The starting design was an 83-residue minibinder that laid two helices against a mostly helical patch of its target, a DUF3509 domain-containing protein from Gammaproteobacteria. All structures and outcomes described here were predicted by computation, and none was measured in an experiment.

Target sequence: MENGHRQLVEKLFAPLRATFSRPRPDGSVVLSLIDEADTTAYSRVLQKLQINDSNAFNQSLEDIRLELAVRAGNIPAEMRKVLKEQDSIISYHHA

Starting design: SPTKEDFVRQFREFERLLLRLFEREVRTMSDESAILRRMAFYLYLALIWAENSKKKYGISDREIRRFLREFLRKLREIIARRQ

A model of the two together, with the target as the first chain:
Amino acid sequence: MENGHRQLVEKLFAPLRATFSRPRPDGSVVLSLIDEADTTAYSRVLQKLQINDSNAFNQSLEDIRLELAVRAGNIPAEMRKVLKEQDSIISYHHA
Amino acid sequence: SPTKEDFVRQFREFERLLLRLFEREVRTMSDESAILRRMAFYLYLALIWAENSKKKYGISDREIRRFLREFLRKLREIIARRQ
């Protein structure tokens, strides 16, 4: 697994560490996010395409970010931004 | 004060946000299998949110299933309207 993938994941999910399993015969890999207590906080199978295509990989990381935020009871800032942009357009016409 | 009405309001807001994200994402997709996997992902997010909110608002499993079934119906409507 490329160091670039691990570095990107660890940057986005700091302070979690990232590990990638050895590829399975179908090319899939298990991504694990490890907390400071050395406990697996999250685990997901990534398909061959998700690892080999940068757009698919970035989408996978965004999906993980959304899932972790929802599990923590939060709505990610990006989702709130989308909502605010639409509400702002409506509010401008009514203000 | 967390009430059932508060849960319904927050779930509807979260549901609306997920529906908009789903609609934007699948608008450019043509592979039906991929679209269904994205629908399943958004339904999964709604399930996690509802389960995490259950204790706070005292919502029953029956009510959660009703809300998720309604949400699934709305996701399917988005897929149908893409044509």

On the binder's first helix, Phe14, Leu17, Leu18 and Leu21 gathered around the target's Met79, with Phe14 also reaching Val70 and Ile75. On its second helix, Arg38 formed a salt bridge with target Asp63, and Phe41 rested against the same aspartate. Binder Tyr44 hydrogen-bonded to target Glu67 and Arg71, while binder Leu45, Ile48, Trp49 and Asn52 lined the target's surface from Glu67 to Arg71.

The first candidate, R20N on the binder's first helix, left predicted affinity about the same. Arg20 had only grazed target Leu83, and asparagine found no lasting partner, so little seemed to be lost or gained. The starting sequence remained the working design, the best so far and the basis for the next comparison.

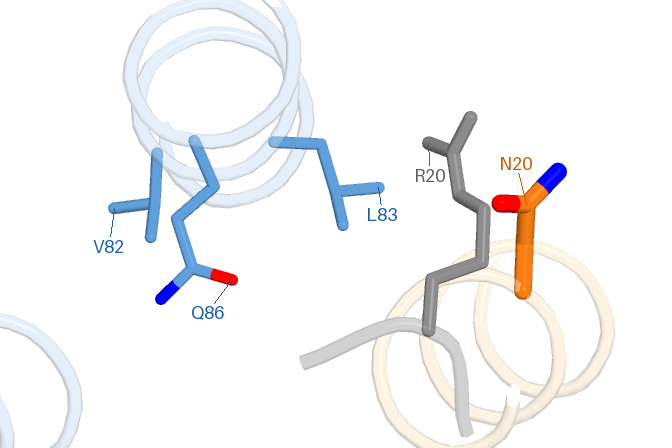
R20N near target Val82, Leu83 and Gln86, with the old side chain in gray, the new one in orange and target residues in blue. Each close-up shows one of several predicted models, with close polar atoms joined by dashes; some don't hold up in repeat predictions, and the text doesn't count them.

L45R, on the second helix, was computed to be strongly unfavorable. Leu45 had rested against target Glu67, and with arginine there the binder could not be placed reliably. A long, charged side chain probably fitted poorly in this close-packed spot, even beside an acidic residue. Leucine was kept.

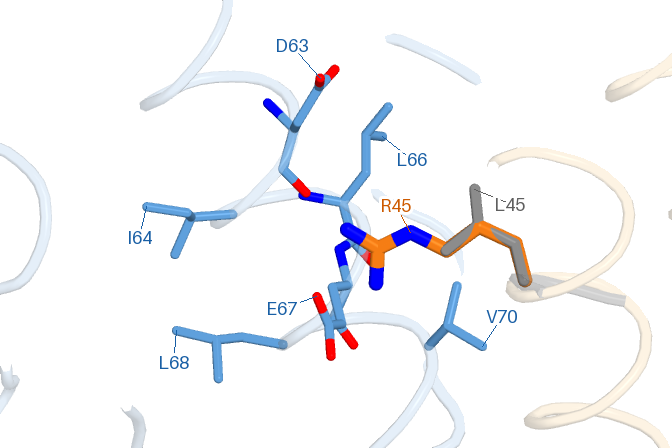
L45R overlaid on the earlier design's pose, with target Asp63, Leu66, Glu67 and Val70.

Predicted affinity was lower with Y44I, one position earlier. The tyrosine had lain along target Glu67 and hydrogen-bonded to it and to Arg71, whereas the isoleucine candidate had no well-defined binding mode. Isoleucine is branched and has neither a ring nor a polar group, which may have suited that charged surface badly. The mutation was dropped.

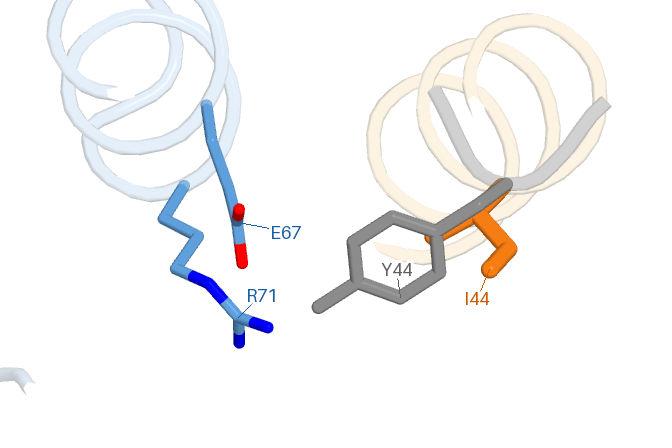
Y44I beside target Glu67 and Arg71.

F14L, on the first helix, was computed to be favorable. Phenylalanine had touched target Val70, Ile75 and Met79, and of these leucine retained just Ile75. The shrinking contact did not itself explain the gain, though a smaller hydrophobic side chain may have settled more easily against this nonpolar patch. The candidate became the working design.

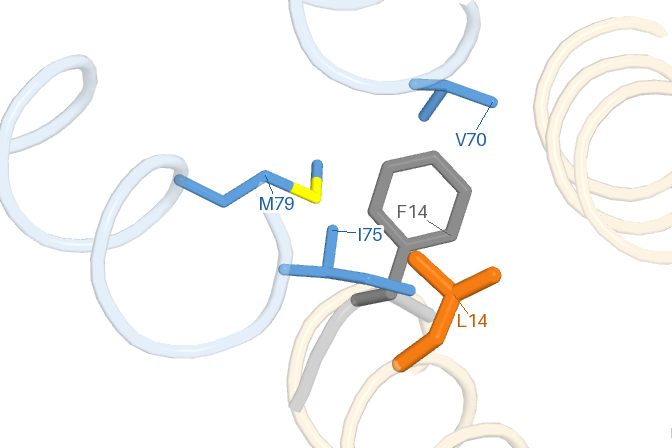
F14L with target Val70, Ile75 and Met79.

With R24D, farther along the first helix, predicted affinity was higher. Neither arginine nor aspartate held a persistent contact with the target, so no direct interaction accounted for the result. Reversing the charge might have altered longer-range electrostatics or the binder's own helix. Asp24 was carried forward alongside Leu14.

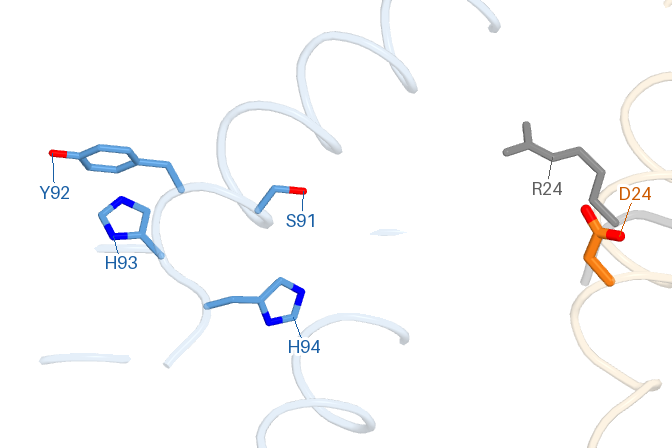
R24D with target Ser91, Tyr92, His93 and His94.

The L45H candidate had much lower predicted affinity and was set aside. In the working design, Leu45 nestled among target Leu66, Glu67 and Val70; histidine left the complex without a trustworthy arrangement. Together with the arginine result, this suggested that the site called for a nonpolar, aliphatic side chain.

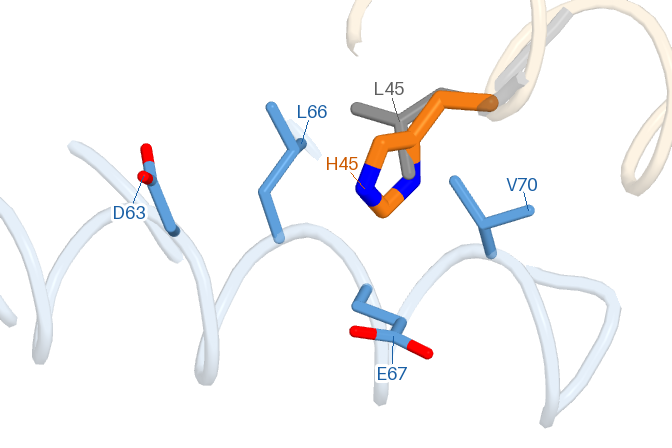
L45H overlaid on the earlier design's pose, with target Asp63, Leu66, Glu67 and Val70.

R20E was computed to be unfavorable. Arg20 had no stable target partner in the working design, while the glutamate formed a salt bridge with target Arg80, so the contacts did not explain the decline. An exposed ion pair often yields little, since both charges must shed some water to meet. The working design stayed as it was.

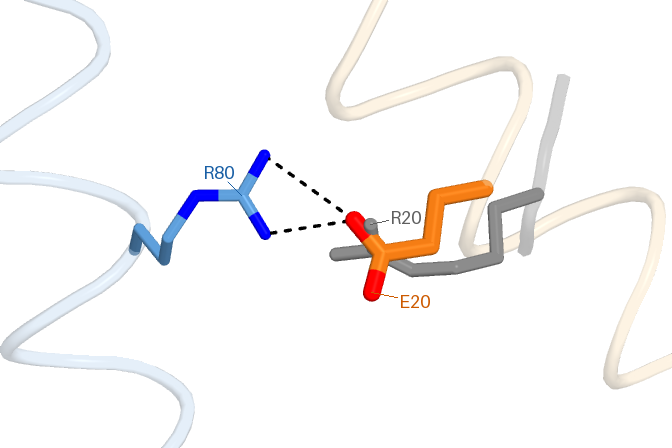
R20E with target Arg80.

On the second helix, F41M lowered predicted affinity sharply. The phenylalanine ring had leaned on target Asp63, and the methionine candidate could not be docked with any certainty. A flexible chain presumably could not supply the broad, rigid surface of the ring, so Phe41 stayed.

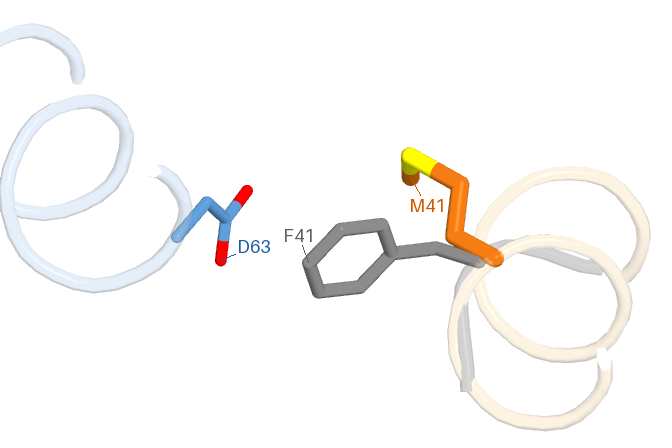
F41M overlaid on the earlier design's pose, with target Asp63.

F41H, at the same position, was computed to be unfavorable and was not kept. Histidine only brushed target Asp63. Elsewhere, binder Tyr44 lost its hydrogen bond to target Glu67, although binder Leu17 gained contact with target Met79. The smaller, more polar ring appeared to be only a partial substitute for phenylalanine.

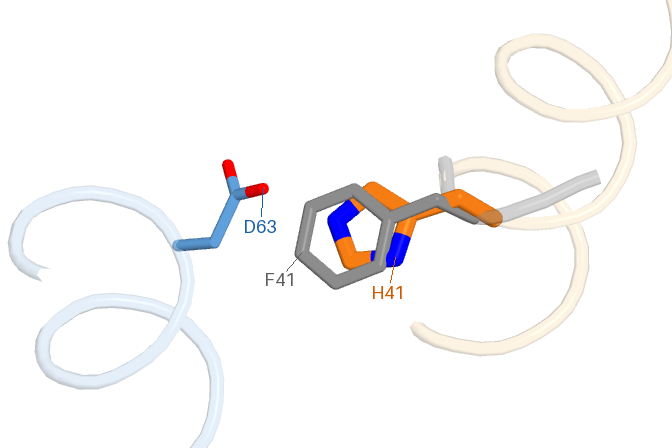
F41H with target Asp63.

For F41L, predicted affinity was far lower. The ring's contact with target Asp63 gave way to a complex with no dependable geometry. Since leucine and methionine both fared worse than histidine, a flat aromatic shape probably mattered more here than hydrophobicity alone. Phenylalanine again remained.

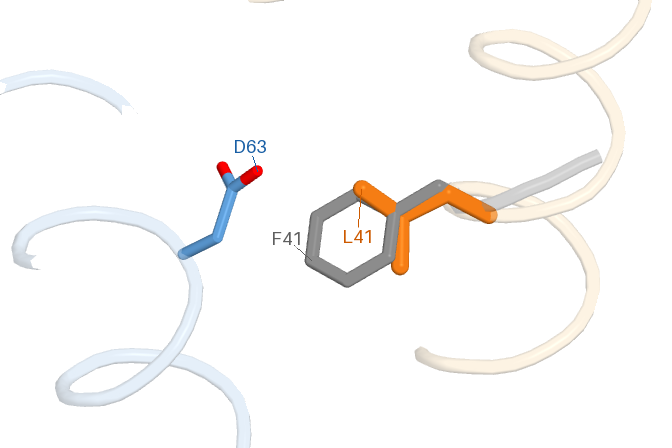
F41L overlaid on the earlier design's pose, with target Asp63.

Back on the first helix, R20V was computed to be strongly unfavorable. Neither side chain engaged the target steadily, and binder Leu21 even gained contact with target Leu83, so the interface offered no clear cause. Valine's branched, nonpolar side chain may have been a poor match for an exposed helical position. The candidate was discarded.

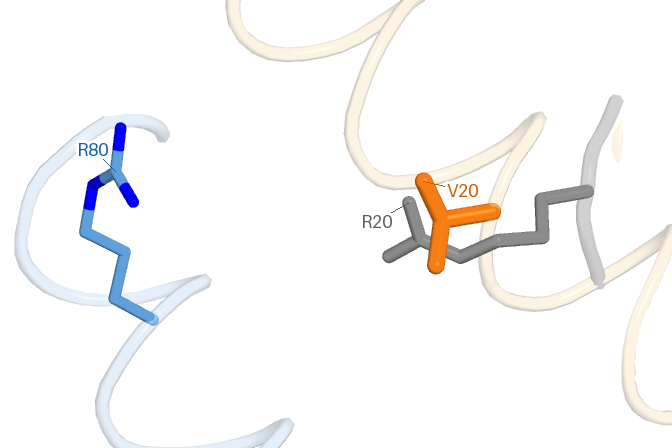
R20V with target Arg80.

The next candidate combined R20E and E25R on the first helix, and its predicted affinity was higher. Glu20 again replaced an unengaged arginine and paired with target Arg80. Glu25 had hardly reached target Gln59, but Arg25 lay against it, hydrogen-bonded to its backbone and formed salt bridges with target Glu62 and Asp63. Binder Leu17 also picked up target Met79.

Because R20E alone had been unfavorable in the same working design, adding E25R made the difference, plausibly by turning a negative charge near an acidic patch into a positive one. Whether Glu20 helped once Arg25 was present was not tested. Both mutations entered the working design.

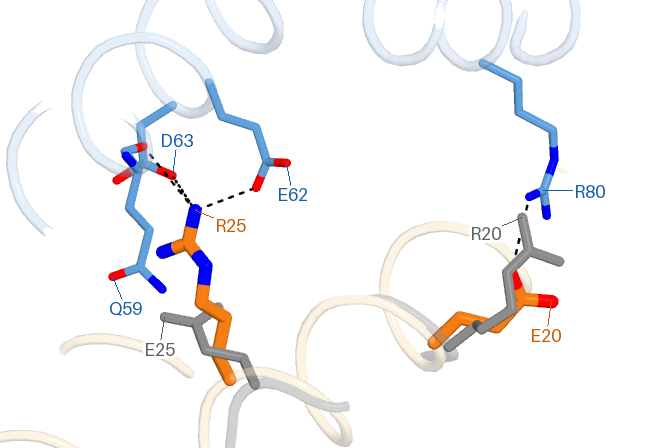
R20E and E25R with target Gln59, Glu62, Asp63 and Arg80.

Y44H was computed to be roughly neutral. Tyrosine's hydrogen bonds to target Glu67 and Arg71 disappeared and histidine merely skimmed Arg71, while binder Ile48 gained contact with that arginine. Set beside Y44I, made in an earlier background, this hinted that a polar ring mattered more than those particular bonds. Tyr44 was retained.

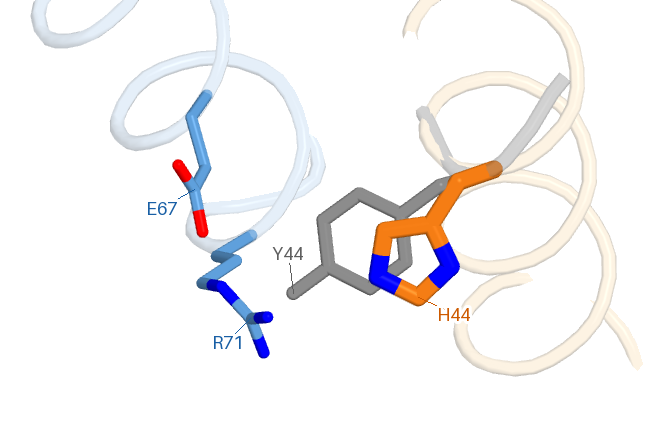
Y44H beside target Glu67 and Arg71.

Pairing L14Y on the first helix with R38L on the second gave much lower predicted affinity. Leu14 had by then been sitting against target Pro76 and Met79, and Arg38 had paired with target Asp63; the double mutant had no reliable placement. Crowding by tyrosine, loss of a polar partner for the aspartate, or both could have been responsible. Neither mutation was kept.

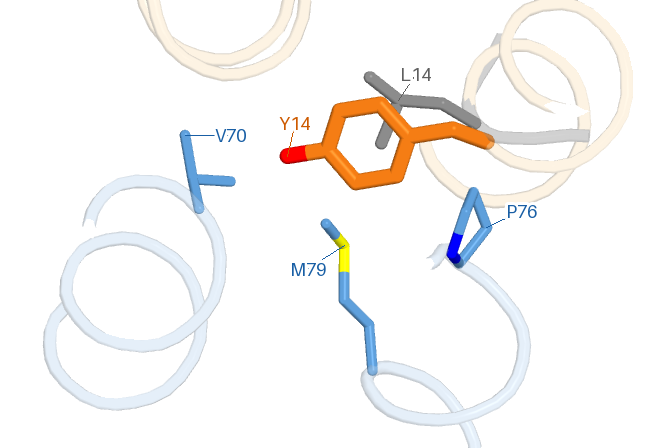
L14Y overlaid on the earlier design's pose, with target Val70, Pro76 and Met79.

R16K, on the first helix, made no appreciable difference to predicted affinity. Arg16 had stood close to the like charge of target Arg80, and lysine made only glancing contact with it. The swap preserved the positive charge, which may be why so little changed. Arg16 stayed.

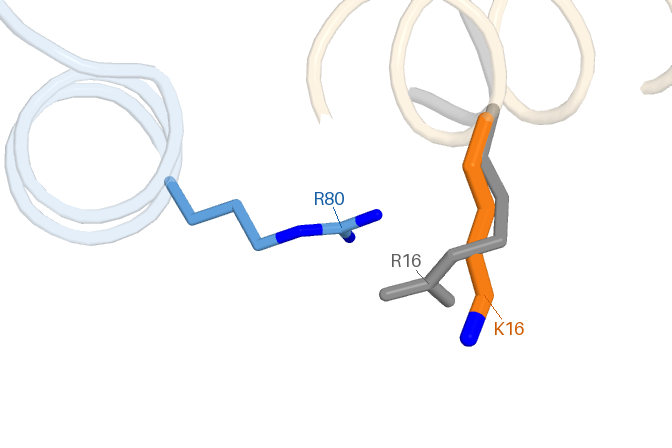
R16K with target Arg80.

Predicted affinity also held level with L21K. Leu21 had lightly touched target Glu62, Leu66 and Leu83, whereas lysine lay along Glu62 and formed a salt bridge with it. The new pairing perhaps only repaid the cost of bringing a charge to a partly nonpolar edge. The working design was unchanged.

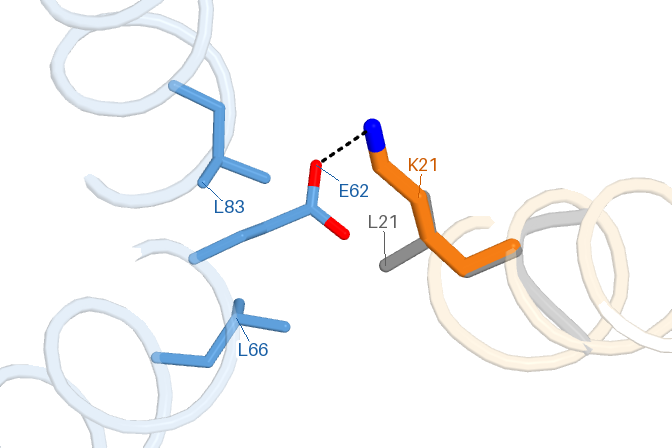
L21K with target Glu62, Leu66 and Leu83.

Together, L17F and L21M on the first helix were computed to be unfavorable. Phe17 kept leucine's contacts with target Met79 and Arg80 and added Leu66 and Leu83. Met21 pressed against target Glu62, Leu66 and Leu83, which its predecessor had only grazed. The fuller packing may have strained the fit, but neither mutation could be singled out, and both were dropped.

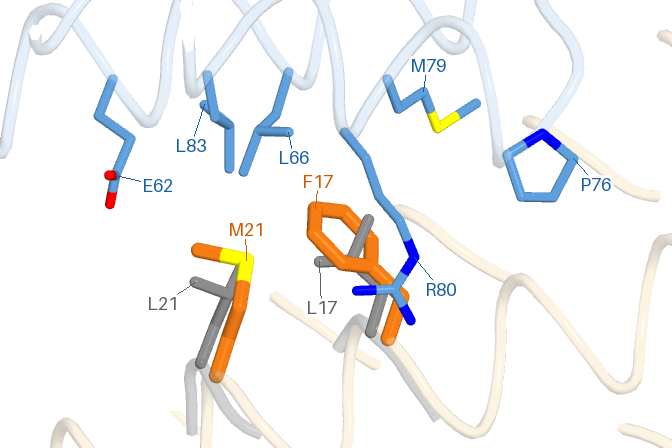
L17F and L21M with target Glu62, Leu66, Met79, Arg80 and Leu83.

L21F on its own lowered predicted affinity. The ring made firmer contact with target Leu66 and Leu83 than leucine had, and binder Arg16 no longer sat near target Arg80. Those apparently helpful changes left the result unexplained, unless a bulky ring disturbed how the helix lay. Leu21 was kept.

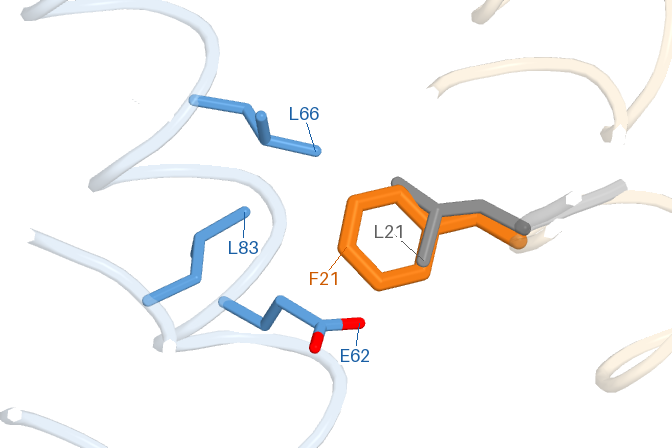
L21F with target Glu62, Leu66 and Leu83.

R38Q, on the second helix, was computed to be about neutral. The salt bridge to target Asp63 became a hydrogen bond, and binder Arg25 lost its bond to the backbone of target Gln59. An uncharged polar partner seemed sufficient for the aspartate, perhaps because Arg25 also supplied positive charge nearby. Arg38 remained.

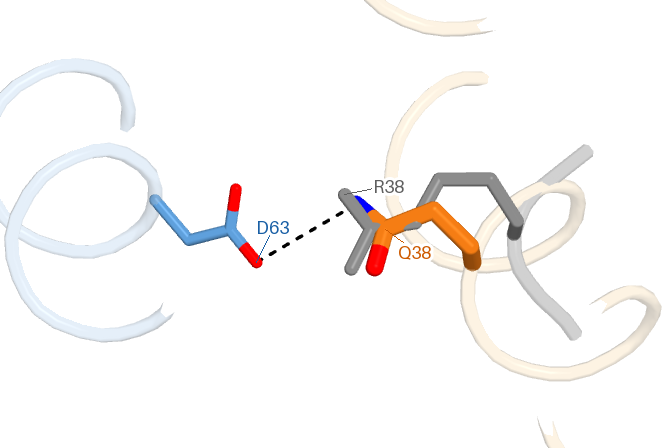
R38Q with target Asp63.

The best design overall carried F14L, R20E, R24D and E25R. Its predicted affinity was much higher than that of the starting design, and its interface was modelled with confidence.

Final design: SPTKEDFVRQFRELERLLLELFEDRVRTMSDESAILRRMAFYLYLALIWAENSKKKYGISDREIRRFLREFLRKLREIIARRQ

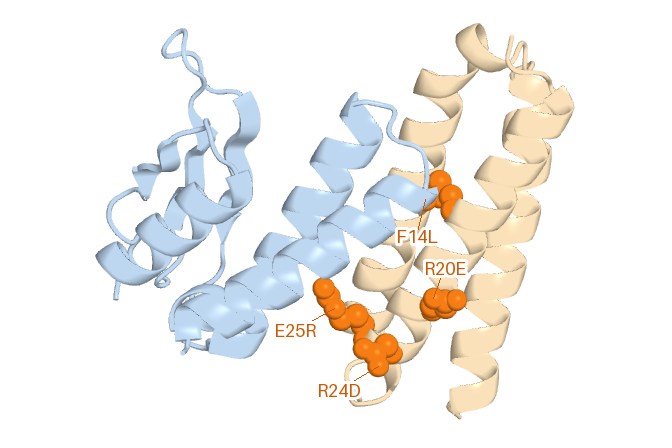
The whole final complex, with the target in pale blue, the binder in pale orange and the side chains that differ from the start as orange spheres.

For this target, the predictions favored a second helix with phenylalanine at binder position 41, against target Asp63, and leucine at 45, among target Leu66, Glu67 and Val70. Every replacement tried at these positions was unfavorable. Position 44 accepted a polar ring, tyrosine or histidine, and position 38 accepted arginine or glutamine as a partner for the aspartate. Binder Ile48 and Trp49 covered target Val70 but were never varied.

On the first helix, the predictions favored leucine at 14 and 17, around target Met79, and leucine or lysine at 21. They also favored aspartate at 24, for reasons the contacts did not reveal, and arginine at 25 facing target Glu62 and Asp63, with glutamate at 20 supported only in its company. They argued against arginine or histidine at 45, losing the ring at 41 or 44, valine at 20, and aromatic bulk along the first helix's contact face. An extra salt bridge or broader packing was not enough by itself to ensure higher predicted affinity.